# Design review: a helical minibinder for a Nostoc TOBE domain

The starting design was a 74-residue minibinder that laid two helices across the strands and loops of its target, a TOBE domain-containing protein from Nostoc.

Target sequence: MNFISVTVSAVNDSGATVRLPGDATVMIPVKPKTLSVWDRATLGIRPKHLRLDRNNPSVNGEVLVVERLGKETYLYIKIAGGETIVVQTDGDNPARIHDYVPIYINGELCHLFDQKGEVIPKLMVIT

Starting design: QSAYLSAEAQEDLQEMQREFERLARRRRRILAELRSTRSGSSRSRELRRQLEVVLERIPQERRFQAAYLRRAAQ

Folding the sequences together gives this model.
Amino acid sequence: MNFISVTVSAVNDSGATVRLPGDATVMIPVKPKTLSVWDRATLGIRPKHLRLDRNNPSVNGEVLVVERLGKETYLYIKIAGGETIVVQTDGDNPARIHDYVPIYINGELCHLFDQKGEVIPKLMVIT
Amino acid sequence: QSAYLSAEAQEDLQEMQREFERLARRRRRILAELRSTRSGSSRSRELRRQLEVVLERIPQERRFQAAYLRRAAQ
């Protein structure tokens, strides 16, 4: 699980919008009841739910470590604010140490934790 | 206890356990290589950087798992 320090920038019936290091925003469909704008929070997302995506970057970062395990590769990436996140990608992904890579964060796949470290419940997704 | 968890929550907890185990194996491998690597070398500095990342993430995986279990137990 990646943990990213964020601030709440908007709250409405659809959830909370959070501001990442580097000033991009992500909307997370969580119950907004206990959240206020300017609250500090923690965004959680699994390595396998992150994607390298040049077209829709949420954050960019420098690849510090490439861990190749055959079927999958783990990229350890330093983002703005100095935090390191891990992206799981295909085993044949061509990324190299020192590459700058664009990372997409899908808010639907995120978890949000309050200042006490408690998970904020997701809104029901009906499909 | 698992009877009280949704299939999605059980899958999430299994993924978190797999990630924790991967991190623990990586920590052991890094520490083993550091014992045979010359102090002050570029390889030693790279291994220490990798170790810092792993050591920060292990307690985060445990904290997230605990918070997830508390939420699922409600």

Helix 1 made mainly charged contacts, with target Arg46, Lys48 and Glu67. Helix 2 ran from target Val65 and Tyr76, past the target's N-terminus, to its Phe113 and Val119. All structures and binding outcomes here were computed, not measured. Each mutant was made from the best design so far, called the parent, and every change was in the binder.

## 1. Asp12→Glu, Glu15→Tyr, Ala67→Leu

In helix 1, Asp12 and Glu15 formed salt bridges with target Arg46 and Lys48, respectively; in helix 2, Ala67 touched target Phe113. The mutant's predicted grip was about as tight as before, and the parent stayed. Glu12 kept its bridge and reached target His111, while Tyr15 lay against target Arg46 and Pro47. Losing the Lys48 bridge and the Phe113 contact may have offset those gains.

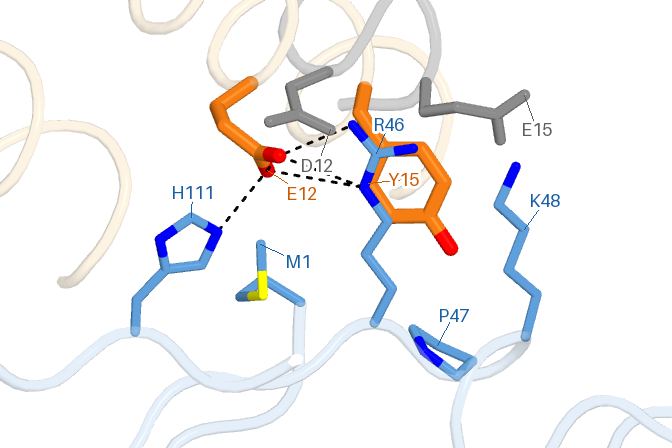
Glu15→Tyr and Asp12→Glu near target Arg46, Pro47, Lys48 and His111, with old side chains gray, new ones orange and target residues blue. Throughout, dashed lines are the polar contacts of just the one model drawn; the description keeps to bonds found in a majority of the models.

## 2. Arg26→Tyr

Arg26, in helix 1, formed a salt bridge with target Glu67. The change greatly raised predicted affinity and was carried forward. Tyr26 lay across target Val65, Glu67 and Tyr76, and binder Arg22 and Leu23 gained contacts nearby. The ring probably covered this partly hydrophobic strand surface better than a flexible, charged chain had.

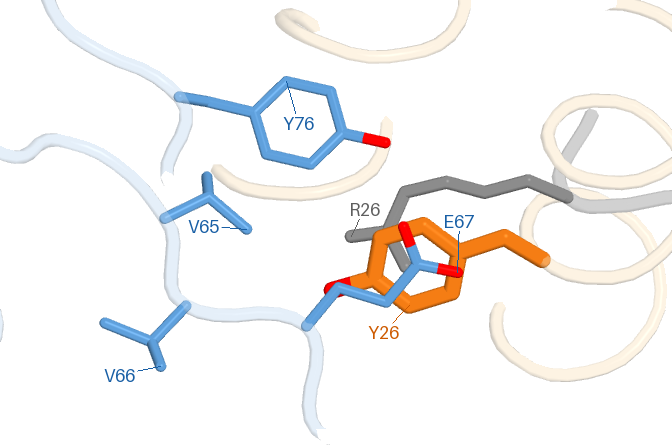
Arg26→Tyr beside target Val65, Glu67 and Tyr76.

## 3. Arg22→Met

Arg22, in helix 1, paired with target Glu67, hydrogen-bonded to target Tyr76 and rested against target Leu69 and Tyr74. Given methionine here, the binder was expected to bind far worse, so the parent stayed. The mutant could not be placed reliably, leaving its contacts unknown. Methionine lacks arginine's charge and hydrogen-bond donors, which may have anchored this helix.

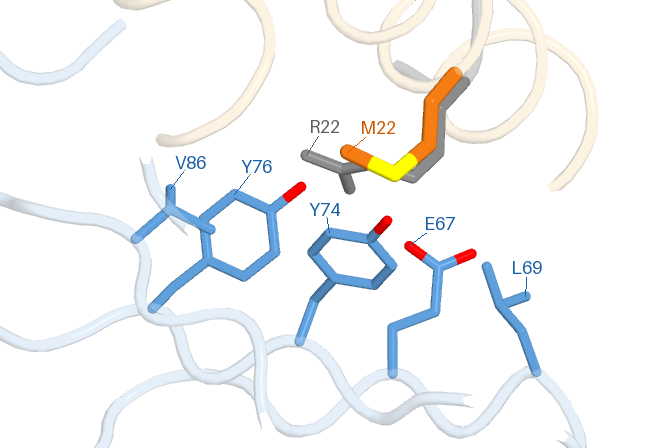
Arg22→Met beside target Glu67, Leu69, Tyr74 and Tyr76.

## 4. Gln1→Ser, Ala9→Leu, Arg71→Asn

Neither terminal Gln1 nor Ala9 in helix 1 had a lasting target contact, while Arg71 in helix 2 paired with target Glu118 and touched target Val119. Computed affinity turned out higher, and all three changes were kept. Asn71 hydrogen-bonded to the backbone of target Gly117 and Val119; Leu9 only grazed the target, and Ser1 stayed free. A short amide fitting the loop backbone was the likeliest explanation, though this mutant did not isolate it.

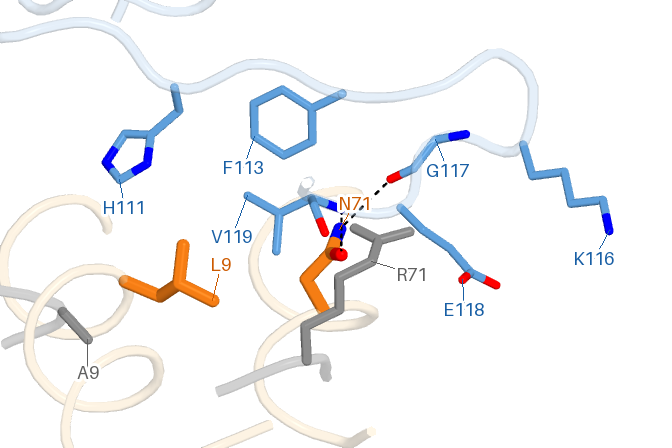
Arg71→Asn and Ala9→Leu near target His111, Gly117, Glu118 and Val119.

## 5. Phe64→Met, Gln74→His

Phe64, in helix 2, sat against target Met1 and Phe3, and terminal Gln74 brushed target Glu118. Under these changes, modelled affinity hardly moved, and neither was kept. Met64 covered the same residues plus target Asn2, while His74 had no stable partner. A flexible hydrophobic chain apparently could stand in for the ring.

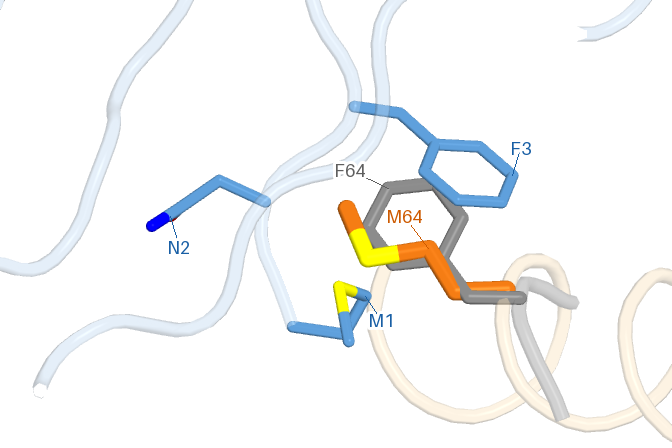
Phe64→Met beside target Met1, Asn2 and Phe3.

## 6. Asn71→Leu

Asn71 held the backbone of target Gly117 and Val119 and also touched target Phe113 and Glu118. The computed verdict on leucine was destabilizing for binding, so asparagine stayed. Leu71 made only glancing contact with target Val119. Because leucine is similar in size but has no polar side-chain atoms, the result suggested that the amide's hydrogen bonds mattered.

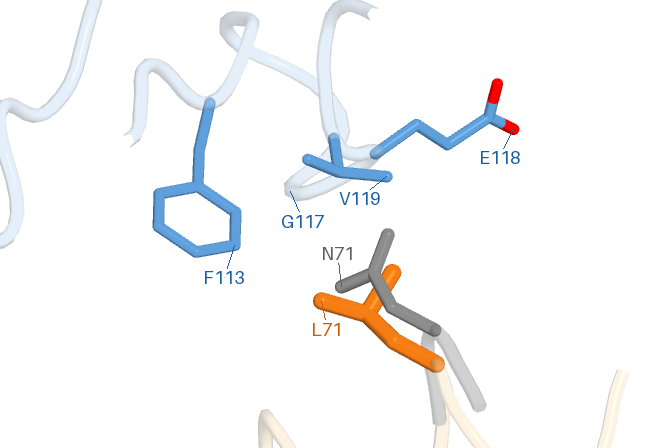
Asn71→Leu beside target Phe113, Gly117, Glu118 and Val119.

## 7. Leu5→Glu, Glu15→Leu, Arg29→Lys

Along helix 1, Leu5 skimmed target Val119, Glu15 skimmed target Arg46 and Lys48, and Arg29 paired with target Glu67. The predicted hold was neither clearly tighter nor looser, and the parent remained. Glu5 hydrogen-bonded to the backbone of target Lys122 and Leu15 leaned on target Arg46, but Lys29 lost contact. These effects may have cancelled, or each may have been small.

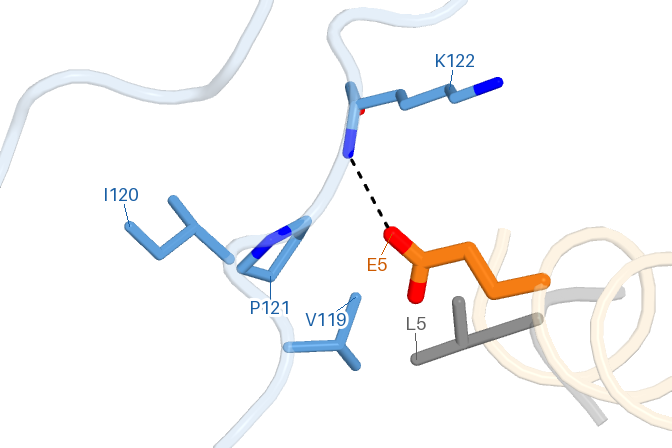
Leu5→Glu near target Val119, Pro121 and Lys122.

## 8. Ala67→Ile, Tyr68→Phe

In helix 2, Ala67 scarcely reached target Phe3, while Tyr68 lay against target Met1, Phe3 and Phe113. Together the changes raised predicted affinity, and both were carried forward. Ile67 settled against target Phe3 and Phe113, and Phe68 added target His111 to the old ring's contacts. Fuller nonpolar coverage of this aromatic patch probably helped, although neither change was tested alone.

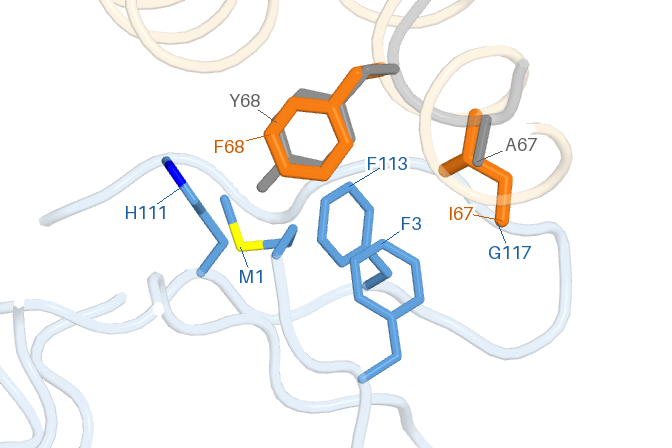
Tyr68→Phe and Ala67→Ile beside target Met1, Phe3, His111 and Phe113.

## 9. Glu15→Leu, Arg29→Ser

Glu15 rested on target Arg46, and Arg29 now only brushed target Glu67 and Leu69. With these changes, the binder was expected to bind much as before, and neither was adopted. Leu15 kept the Arg46 contact, while Ser29 made no lasting contact. Neither helix 1 position seemed to need its charge.

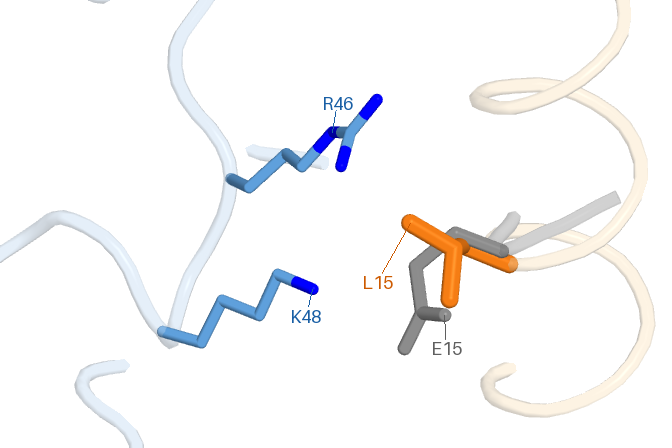
Glu15→Leu beside target Arg46 and Lys48.

## 10. Glu11→Asp, Phe64→Trp

Glu11, in helix 1, grazed target Arg46, and Phe64 lay on target Phe3. Predicted affinity turned out essentially unchanged, so the parent stood. Asp11 remained peripheral. Trp64 extended to target Thr42 and Phe113, but binder Ile67 lost target Phe3, suggesting that the larger ring redistributed packing without improving it.

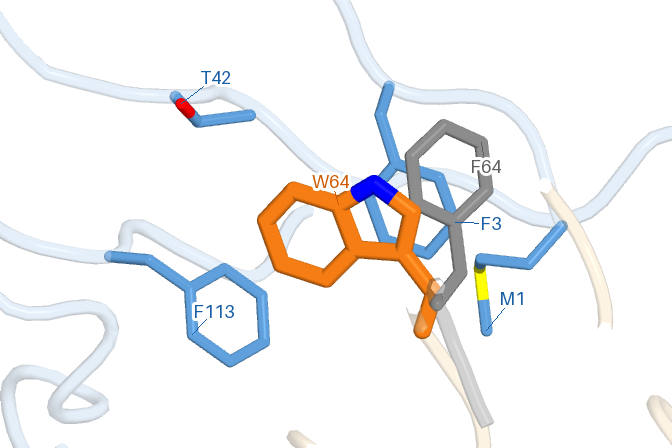
Phe64→Trp beside target Phe3, Thr42 and Phe113.

## 11. Tyr26→Trp, Asn71→Ser

Tyr26 covered target Val65 and Glu67, and Asn71 bonded to the backbone of target Gly117 and Val119. Under this pair, modelled affinity fell steeply, and the mutant was dropped. Trp26 kept the tyrosine's contacts and added target Tyr76, whereas Ser71 hardly reached target Val119. Serine was probably too short for the backbone bonds, though tryptophan's bulk may also have carried a cost.

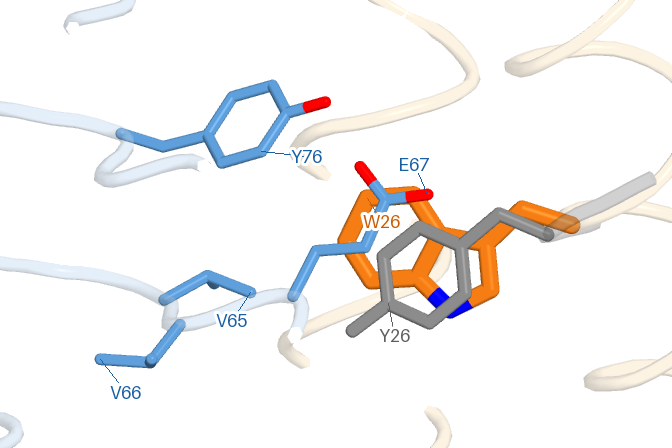
Tyr26→Trp beside target Val65, Glu67 and Tyr76.

## 12. Glu11→Asp, Arg57→Gln, Phe64→Trp

Arg57, in helix 2, hydrogen-bonded to target Asn2 and the backbone of target Met1 and Thr84. Glu11 lay near target Arg46, and Phe64 on target Phe3. The computed verdict was neutral for binding, and the parent was retained. Asp11 and Trp64 behaved as in mutant 10, while Gln57 gave up the hydrogen bonds and touched target Tyr76. The contacts did not explain why that loss cost so little.

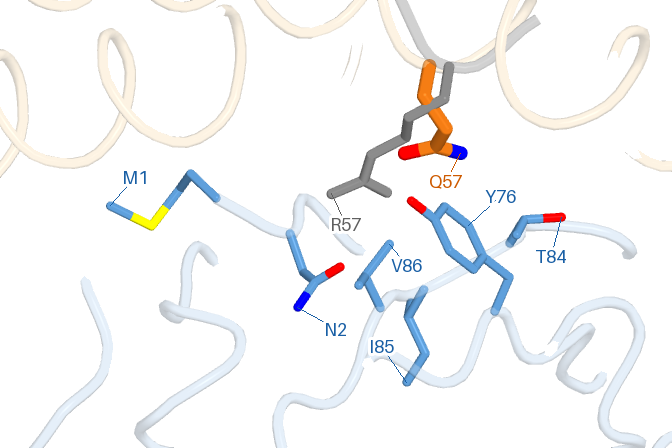
Arg57→Gln near target Met1, Asn2, Tyr76 and Thr84.

## 13. Arg22→Phe

Arg22 combined polar bonds to target Glu67 and Tyr76 with packing against target Leu69 and Tyr74. The mutant's predicted grip was far looser, and arginine stayed. Phe22 still met Leu69 and Tyr74 but made neither polar bond. Together with the methionine result, this implied that hydrophobic contact alone was insufficient here.

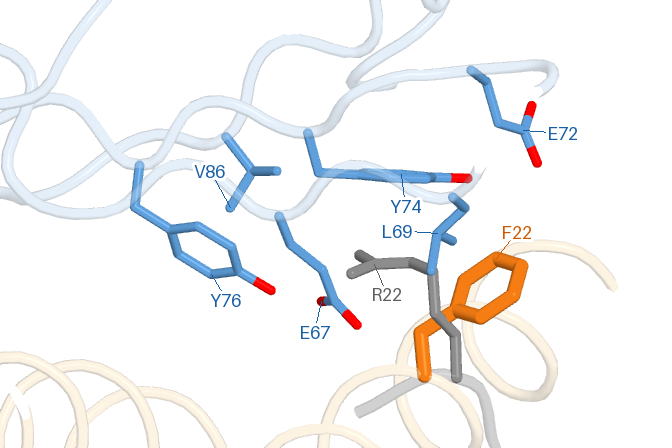
Arg22→Phe beside target Glu67, Leu69, Tyr74 and Tyr76.

## 14. Tyr4→Ala, Glu8→Gln, Phe64→Trp

Early in helix 1, Tyr4 touched target Met124, and Glu8 met target His111 and paired with target Lys122; Phe64 sat on target Phe3. The changes left predicted affinity about level and were not kept. Ala4 touched target Val125, Gln8 lost the salt bridge, and Trp64 again reached target Thr42 and Phe113. The start of helix 1 probably contributed little.

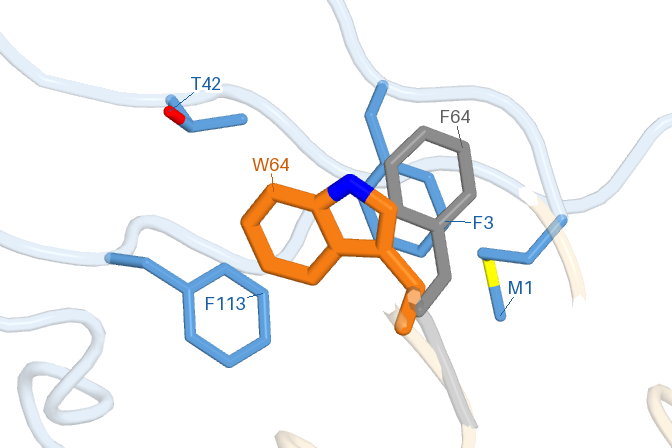
Phe64→Trp with target Met1, Phe3, Thr42 and Phe113.

## 15. Tyr26→Asn, Arg57→Gln, Glu61→Tyr

Tyr26 lay over target Val65 and Glu67, while Arg57 and its helix 2 neighbor Glu61 both bonded to the backbone of target Met1. Given these changes, the binder was expected to bind far worse, and the parent remained. Asn26 hydrogen-bonded to target Tyr76 but lost Val65, Gln57 shifted to target Tyr76, and Tyr61 found no steady partner. Since Gln57 had been tolerated in mutant 12, losing the ring at 26 or the bond at 61 seemed the likelier cause.

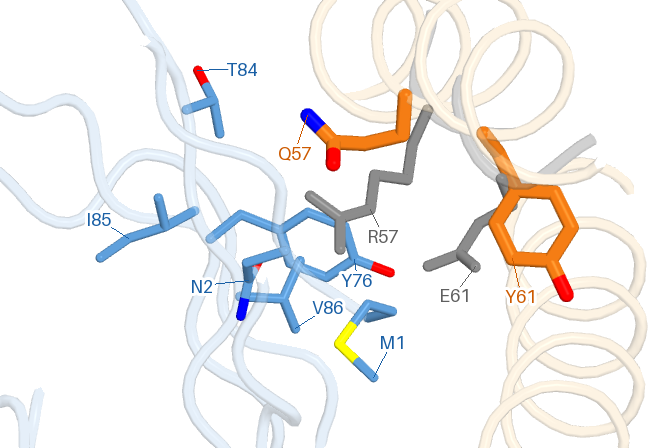
Arg57→Gln and Glu61→Tyr near target Met1, Asn2, Tyr76 and Thr84.

## 16. Tyr26→Glu, Asn71→Leu

Tyr26 rested on target Val65 and Glu67, and Asn71 held the target loop at Gly117 and Val119. Computed affinity came out much lower, and both changes were discarded. Glu26 put a negative charge beside target Glu67, and Leu71 merely brushed target Phe113. Charge repulsion and lost ring packing probably compounded the penalty seen with Leu71 alone.

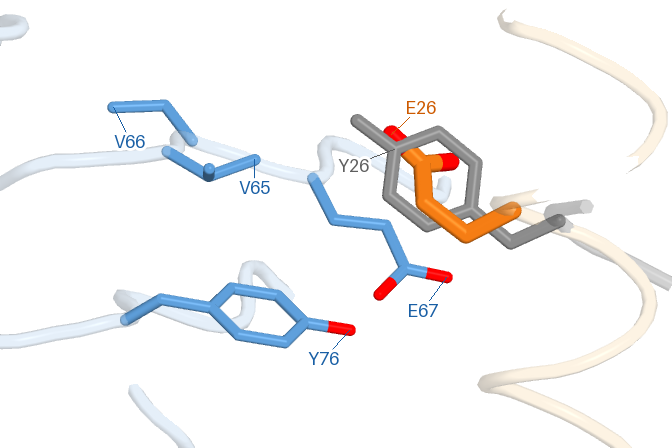
Tyr26→Glu beside target Val65, Glu67 and Tyr76.

## 17. Met16→Val, Arg57→Tyr, Asn71→Tyr

Met16, in helix 1, touched target Met1; Arg57 bonded to target Met1, Asn2 and Thr84; and Asn71 bonded to target Gly117 and Val119. Under these changes, predicted affinity dropped sharply, so the parent stayed. Val16 nearly lost contact, Tyr57 kept the Met1 and Asn2 bonds, and Tyr71 bonded to target Glu118 and Val119 but not Gly117. Binder Ile67 and Phe68 also lost contacts. A bulky ring at 71 may have disturbed that end of helix 2, though the three effects could not be separated.

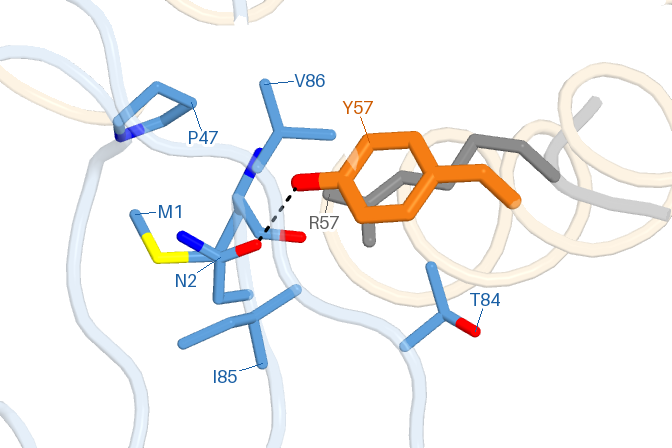
Arg57→Tyr near target Met1, Asn2, Ile85 and Val86.

## The final design and what the target favors

The best design was mutant 8, which carried Gln1→Ser, Ala9→Leu, Arg26→Tyr, Ala67→Ile, Tyr68→Phe and Arg71→Asn. It was predicted to bind far better than the start, and its interface was modelled with confidence.

Final design: SSAYLSAELQEDLQEMQREFERLARYRRRILAELRSTRSGSSRSRELRRQLEVVLERIPQERRFQAIFLRNAAQ

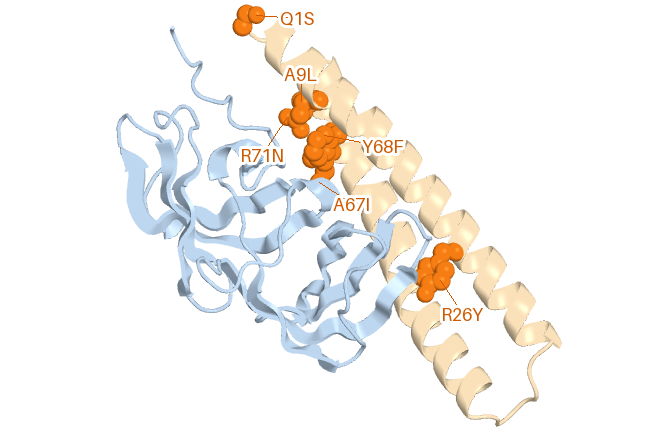
The final complex, with the target pale blue, the binder pale orange and side chains that differ from the start as orange spheres.

On binder helix 1, the predictions favored arginine at 22, for polar bonds to target Glu67 and Tyr76, and tyrosine at 26, covering target Val65 and Glu67. On helix 2, they favored nonpolar Ile67 and Phe68, as a pair, over target Phe3 and Phe113, and asparagine at 71 against the backbone of target Gly117 and Val119.

Binder positions 4, 5, 8, 11, 12, 15 and 29 tolerated the changes tried, as did 64 with methionine or tryptophan, and 57 accepted glutamine in one combination. Added contacts alone were a poor guide to predicted affinity. The predictions argued against hydrophobic replacements for Arg22 and against leucine at 71. Less directly, through combined changes only, they also disfavored glutamate, asparagine or tryptophan at 26 and serine or tyrosine at 71.